The target was a winged helix DNA-binding domain-containing protein from Micromonosporaceae.

Target sequence: MEAVLNRPTSARRRIYQALVEQPGRQWTVGTLTEALKIHASVKETTVRDAVNLLLSLRLVDLVPHQRAMTISLTASGERALIVALRPARTQKGA

Starting nanobody (VHH), numbered sequentially: DVQLVESGGGLVQPGGSLRLSCAASESDISSYYMAWYRQGPGEQRELVAVIDTDGDAFYADSVKGRFTISRDNAKNMVYLLMSNLRPEDTAVYYCNRPGDRPWGQGTQVTVSS

This is the structural model for those sequences.
């Protein structure tokens, strides 16, 4: 599994959650940043960095023939982000 | 047919600079975001930089601060200025309108002392 996705920051967690809540939606960095402002703002640079990471991991695809860079979550991206959003398991036994 | 033609590659020493060009011959690219990719030896093609129609740019972390993507819509051109080049930047560089096929031949950049 992608270790770089493990234990996301509060801001990264909000970004990942927005993506998995609407997995078919097409996003720009701008529209994703605006959607996040409804609850708690995330800096556009933080959104851009998260999107760039997901692109590098091939967890989002580039949407063709747009005026601005537009992405959508892949099926593998959805699965990976759902795992990344899970809480840590308790390791200690009795 | 012919989509995009990349040029400007070459052999350069570490710390050097190169400017890559991307010429569109059959399609007006001025209304679309455009991208540079690269593929190193034995590696998968990776996204390097993206430029929107308004000139906003996005960069892979590995090149941020060293590479500058730009465009000249009147000439139907996209550019990649590469500065402070490192051996790990060695790759074939491709220009693309994301979603289009086929890829061009690319332009080879070799950074070697």
């Amino acid at each position: 599994m992608e270790a770089v996705l493990n234990r996301p920051t509060s801001a990264r967690r909000r970004i990942y959650q927005a993506l998995v809540e609407q997995p078919g939606r097409q996003w720009t960095v701008g529209t994703l940043t605006e959607a996040l402002k409804i609850h708690a703002s995330v800096k556009e640079t933080t959104v851009r960095d998260a999107v760039n990471l997901l692109l590098s991991l091939r967890l989002v695809d580039l949407v063709p023939h747009q005026r601005a860079m537009t992405i959508s979550l892949t099926a593998s991206g959805e699965r990976a982000l759902i795992v990344a959003l899970r809480p840590a398991r308790t390791q200690k036994g009795a | 047919d012919v989509q995009l033609v990349e040029s400007g590659g070459g052999l350069v020493q570490p710390g050097g600079s190169l400017r890559l060009s991307c010429a569109a011959s059959e399609s007006d690219i001025s209304s679309y975001y455009m991208a540079w990719y690269r593929q190193g030896p034995g590696e998968q093609r990776e996204l390097v930089a993206v430029i929107d129609t308004d000139g906003d740019a996005f960069y892979a972390d590995s090149v941020k601060g060293r590479f500058t993507i730009s465009r000249d819509n009147a000439k139907n051109m996209v550019y990649l200025l590469m500065s402070n080049l490192r051996p790990e930047d060695t790759a074939v560089y491709y220009c693309n309108r994301p979603g289009d096929r086929p890829w061009g031949q690319g332009t080879q950049v070799t950074v070697s002392s």

All structures and binding outcomes here were predicted computationally, not measured.

## Variant 1: Y33→F + P98→R

Predicted affinity fell sharply with Y33→F + P98→R. In the parent, here the starting nanobody, CDR1 residue Y33 lay against target L62, Q66, A68 and M69 and hydrogen-bonded to the backbones of V63 and Q66. Binder P98, in CDR3, also rested on target L62. Phenylalanine lacks tyrosine's hydroxyl, and arginine brings charge to a hydrophobic contact. Either could have been responsible, as the variant could not be placed reliably.

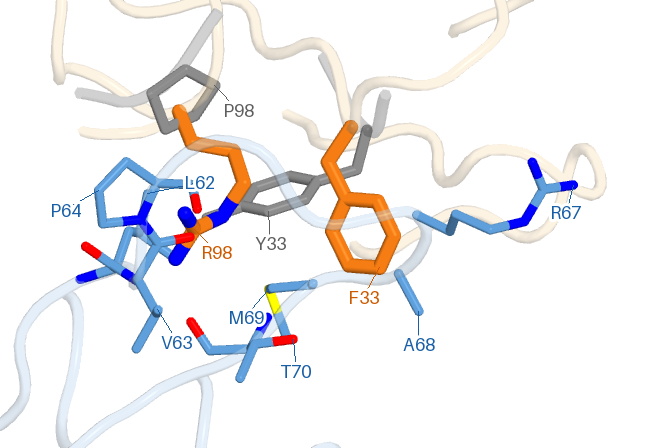
Y33→F + P98→R overlaid on the parent's pose, with old side chains gray, new ones orange, and target residues including L62, V63 and M69 blue. Each close-up shows one of several predicted models, with close polar atoms joined by dashes; only those that persist from model to model count as bonds in the text.

## Variant 2: S31→T + P98→A

S31→T + P98→A badly underperformed the parent in silico. Binder S31, in CDR1, had only grazed target Q66 and R67, and no dependable binding mode emerged after the change. Losing the proline ring may have loosened CDR3 at target L62, though the two replacements were not tested separately.

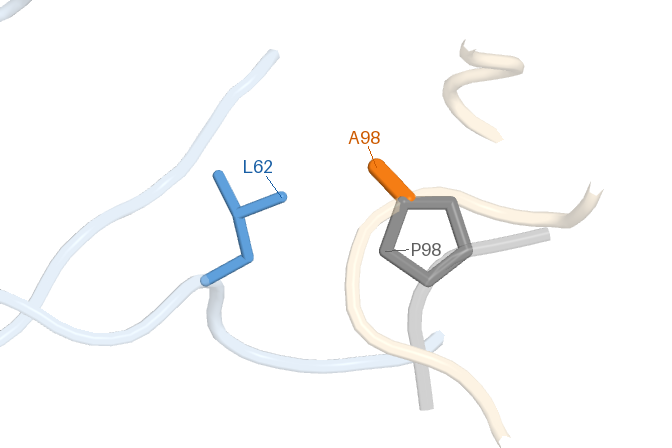
P98→A overlaid on the parent's pose beside target L62.

## Variant 3: P98→W

With P98→W alone, computed binding went down steeply. The parent's compact contact with target L62 gave way to an uncertain placement. A larger hydrophobic group was no substitute, suggesting that proline's size or backbone constraint mattered.

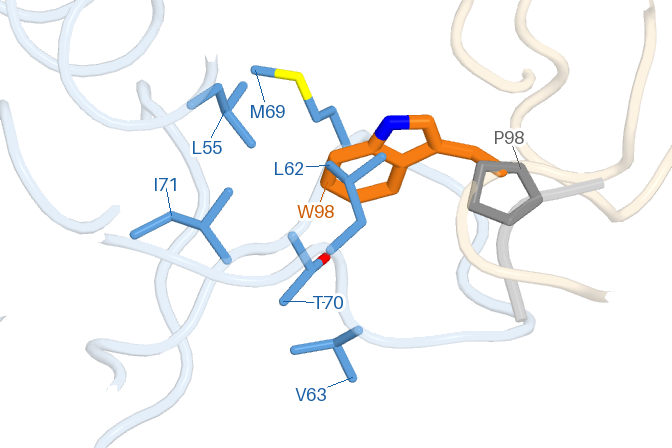
P98→W overlaid on the parent's pose near target L55, L62 and M69.

## Variant 4: G99→R

G99→R caused a large fall in predicted affinity. This CDR3 glycine had only brushed target P64 and H65, yet the variant yielded no convincing complex. Arginine may have lacked room, or the loop may have needed glycine's backbone freedom.

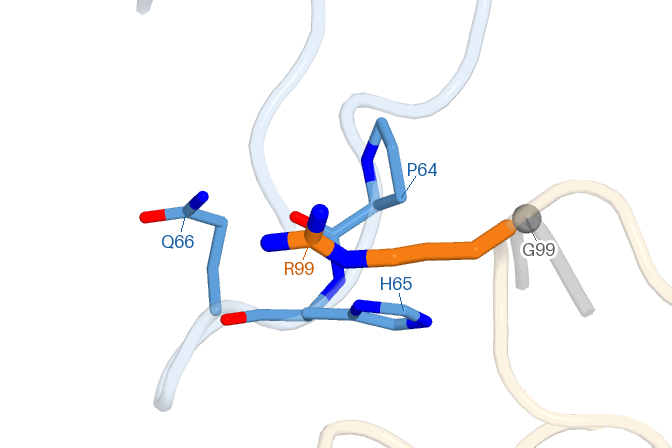
G99→R overlaid on the parent's pose beside target P64, H65 and Q66.

## Variant 5: Y33→K + R97→S

Computed binding went far down with Y33→K + R97→S. The binder lost both the aromatic ring at position 33 and the CDR3 arginine that had leaned on target H65, and its placement became unreliable. Flexible lysine and short serine probably could not cover the same surface.

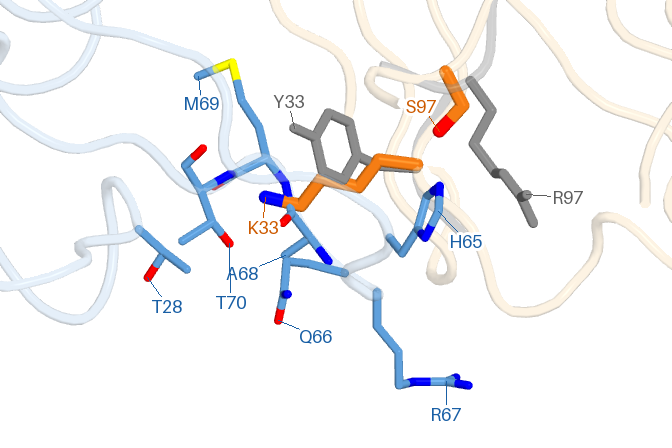
Y33→K + R97→S overlaid on the parent's pose near target H65, Q66, A68 and M69.

## Variant 6: Y59→H + P98→R

Y59→H + P98→R underperformed in silico by a wide margin. Binder Y59, in CDR2, had made only glancing contact with target N52. Like every earlier variant lacking P98, this one had no trustworthy pose, which cast suspicion on the proline's loss without clearing the histidine.

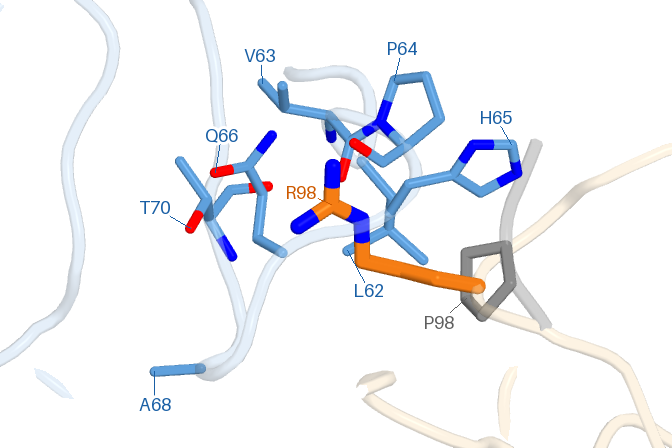
P98→R overlaid on the parent's pose near target L62, V63, P64 and H65.

## Variant 7: Y33→W

Y33→W left predicted affinity about level, and the parent was kept. The nanobody adopted a different pose, with W33 against target I82, V83 and R86 instead of the patch around L62 and M69. The similar outcome therefore did not show that tryptophan fitted the original site.

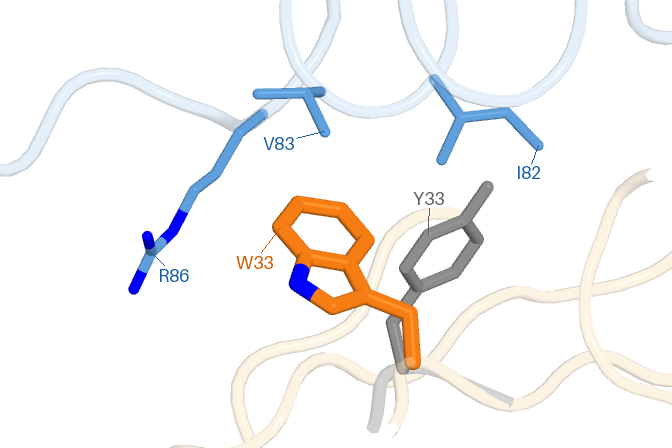
Y33→W beside target I82, V83 and R86, with the parent overlaid on the new pose.

## Variant 8: V50→S + Y59→M

Predicted affinity fell heavily after V50→S + Y59→M. Binder V50, in CDR2, had made a hydrophobic contact with target M69, which small, polar serine would plausibly weaken. No reliable complex was available to confirm this, and the share of the second replacement remained unknown.

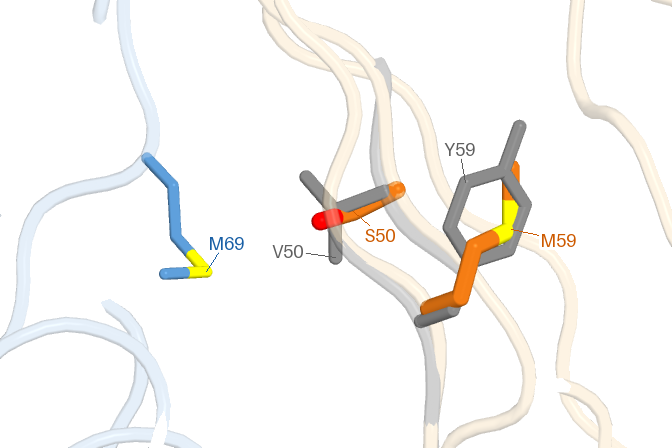
V50→S + Y59→M overlaid on the parent's pose with target M69.

## Variant 9: I29→L + Y32→F

The CDR1 pair I29→L + Y32→F underperformed the parent in silico. Neither residue at binder position 29 touched the target consistently, and F32 sat against target H65 as tyrosine had. These contacts did not explain the decline.

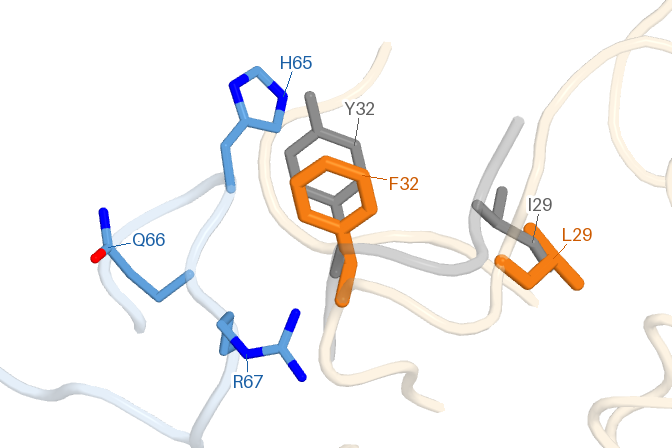
I29→L + Y32→F with target H65, Q66 and R67.

## Variant 10: S31→G + F58→P

Computed binding held roughly steady with S31→G + F58→P, which was not carried forward. Binder position 31 still skimmed target Q66 and R67. In CDR2, F58 had contacted target V29, R48 and M69, whereas proline kept only M69. The large aromatic ring thus seemed dispensable, at least in this pairing.

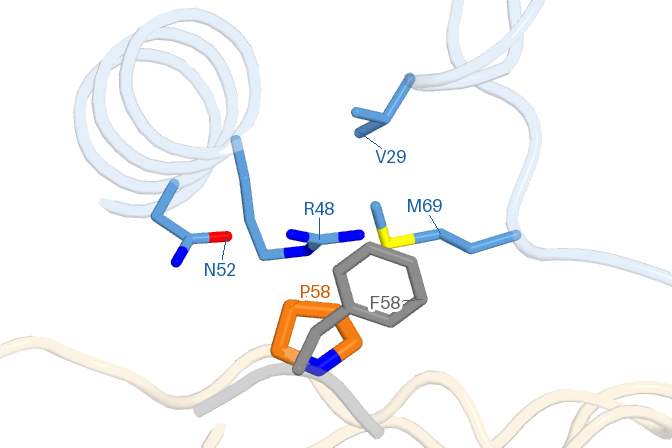
F58→P with target V29, R48, N52 and M69.

## Variant 11: T53→V

Predicted affinity rose with T53→V, and this variant became the parent. The CDR2 threonine had rested against target R67, sharing one hydrogen bond between backbones and making another from its hydroxyl to the R67 backbone. Valine kept all but the hydroxyl bond. Its similarly branched, nonpolar side chain may have suited the arginine's aliphatic stem better, while being cheaper to remove from water.

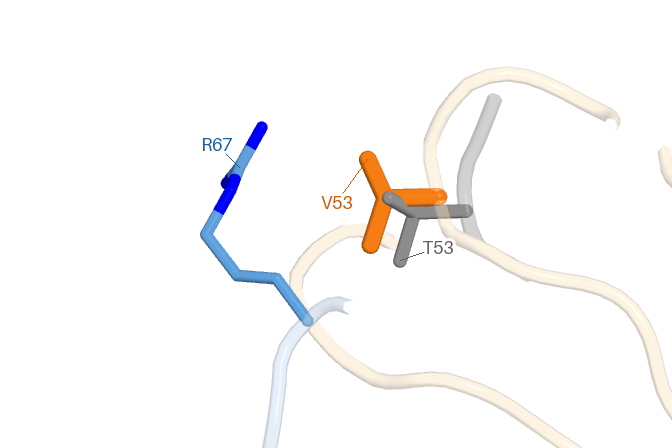
T53→V beside target R67.

## Variant 12: D52→E

D52→E greatly underperformed the new parent in silico. In CDR2, glutamate preserved aspartate's contact with target A68 and its hydrogen bond to the M69 backbone, and added packing against M69. Binder Y33 gained a backbone hydrogen bond with target R67, and binder D56 a salt bridge with target R48. However, the parent's hydrogen bond from R97 to target H65 disappeared. The longer side chain may have strained the fit, but the contacts alone did not account for so large a loss.

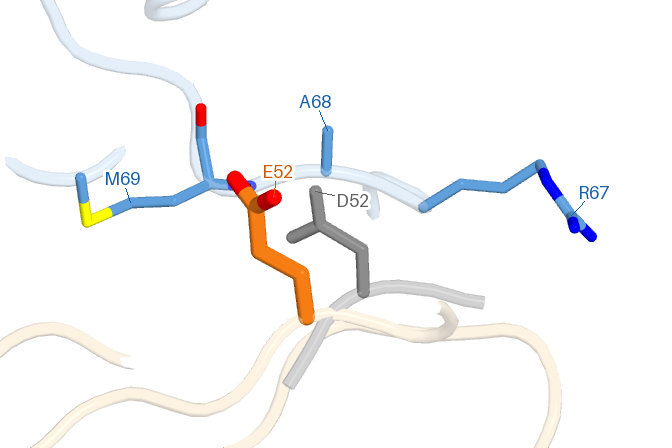
D52→E with target R67, A68 and M69.

## Variant 13: D100→N

Computed binding went down with D100→N. The CDR3 aspartate had hydrogen-bonded to target H65, while asparagine made no lasting contact. Since the two are similar in size, the charged carboxylate was probably the better partner for histidine.

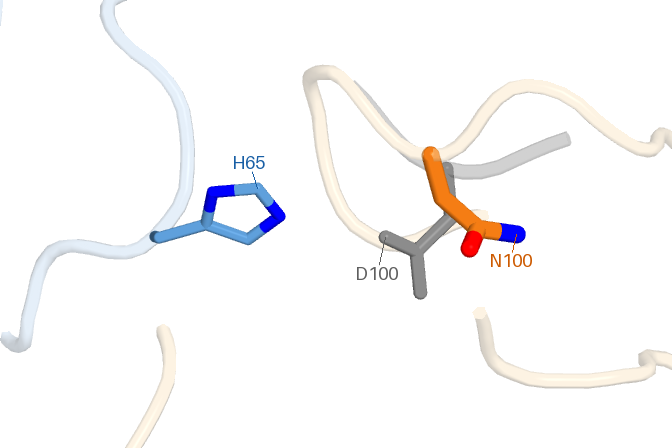
D100→N beside target H65.

## Variant 14: Y32→N + R97→K

Y32→N + R97→K brought a steep fall in predicted affinity. Both original binder residues had pressed against target H65, with R97 also hydrogen-bonding to it, and both replacements scarcely reached it. Added contact between binder Y33 and target L62 did not compensate. The broad, flat groups of tyrosine and arginine likely held the histidine better.

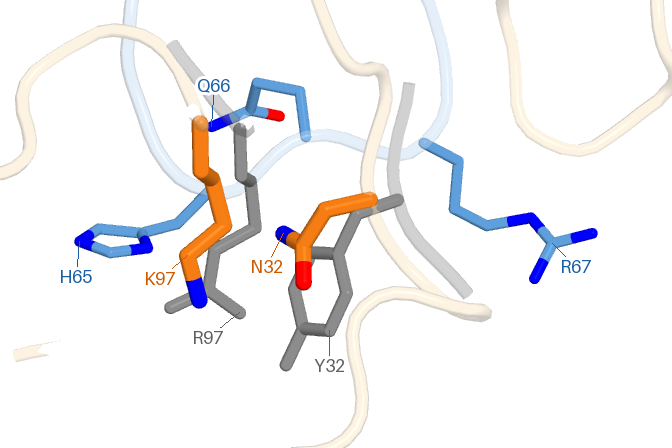
Y32→N + R97→K with target H65, Q66 and R67.

## Variant 15: F58→I + R97→V

F58→I + R97→V severely underperformed in silico. In the parent, F58 had contacted target R48, N52, L55 and M69, but isoleucine only grazed R48 and M69. Valine gave up R97's hydrogen bond and close packing with target H65. The pose shifted, and binder D52 lost its bond to the target M69 backbone. Either shortened side chain could have contributed.

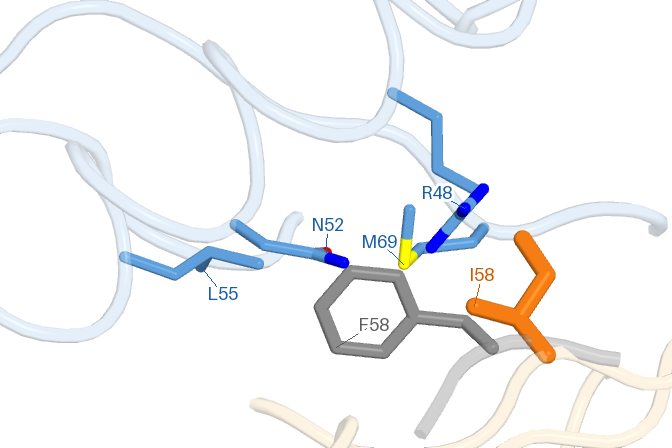
F58→I with target R48, N52, L55 and M69.

## Variant 16: F58→H + Y59→I

With F58→H + Y59→I, computed binding went up, and both replacements were kept. Binder H58 retained contact with target R48 and M69 but no longer lay against N52 or L55. The backbone of binder I59 hydrogen-bonded to target N52, which Y59 had hardly touched. Binder L47 regained contact with target L55, although R97 lost its hydrogen bond to target H65. The smaller residues may have let this stretch settle closer, but neither could be credited alone.

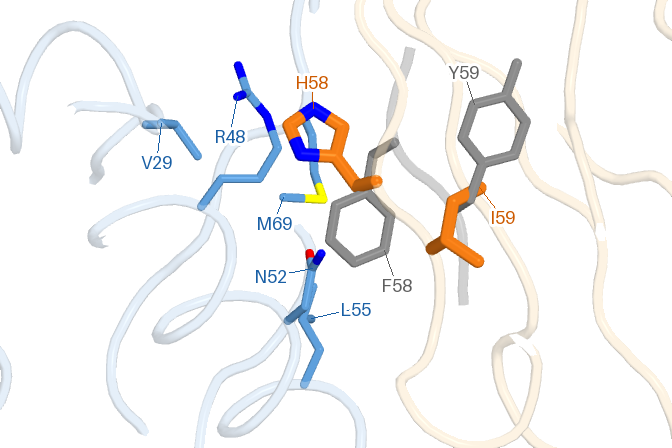
F58→H + Y59→I with target V29, R48, N52, L55 and M69.

## Final design

The best design carried T53→V + F58→H + Y59→I and far outperformed the starting nanobody in silico, with a confidently modelled interface.

Final sequence: DVQLVESGGGLVQPGGSLRLSCAASESDISSYYMAWYRQGPGEQRELVAVIDVDGDAHIADSVKGRFTISRDNAKNMVYLLMSNLRPEDTAVYYCNRPGDRPWGQGTQVTVSS

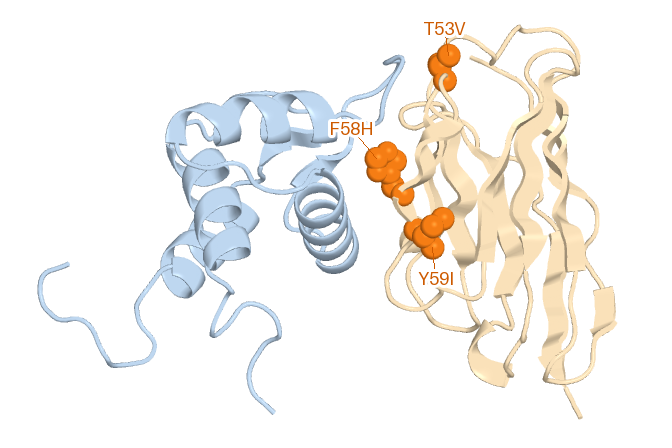
The final complex, with the target pale blue, the binder pale orange and the side chains changed from the start as orange spheres.

## What the predictions favored

The predictions favored a binder that gripped target L62 and the following loop through M69. Binder Y33 supplied a central ring and hydroxyl, while compact, nonpolar P98 and V50 met target L62 and M69, respectively. Target H65 was best served by binder Y32, R97 and a carboxylate at position 100.

In CDR2, the preferred residues were a short acid at 52, a small hydrophobic side chain at 53, and histidine with isoleucine at 58 and 59. Binder D56 and K64 formed salt bridges with target R48 and D49, and framework residues R45 and L47 added contacts, though none of these four was varied.

Predicted affinity fell in every variant that replaced binder R97, P98 or G99, although R97 was never changed alone. The results argued against disturbing those CDR3 residues, lengthening D52 or neutralizing D100, and against enlarging Y33 to tryptophan if the same site was to be kept.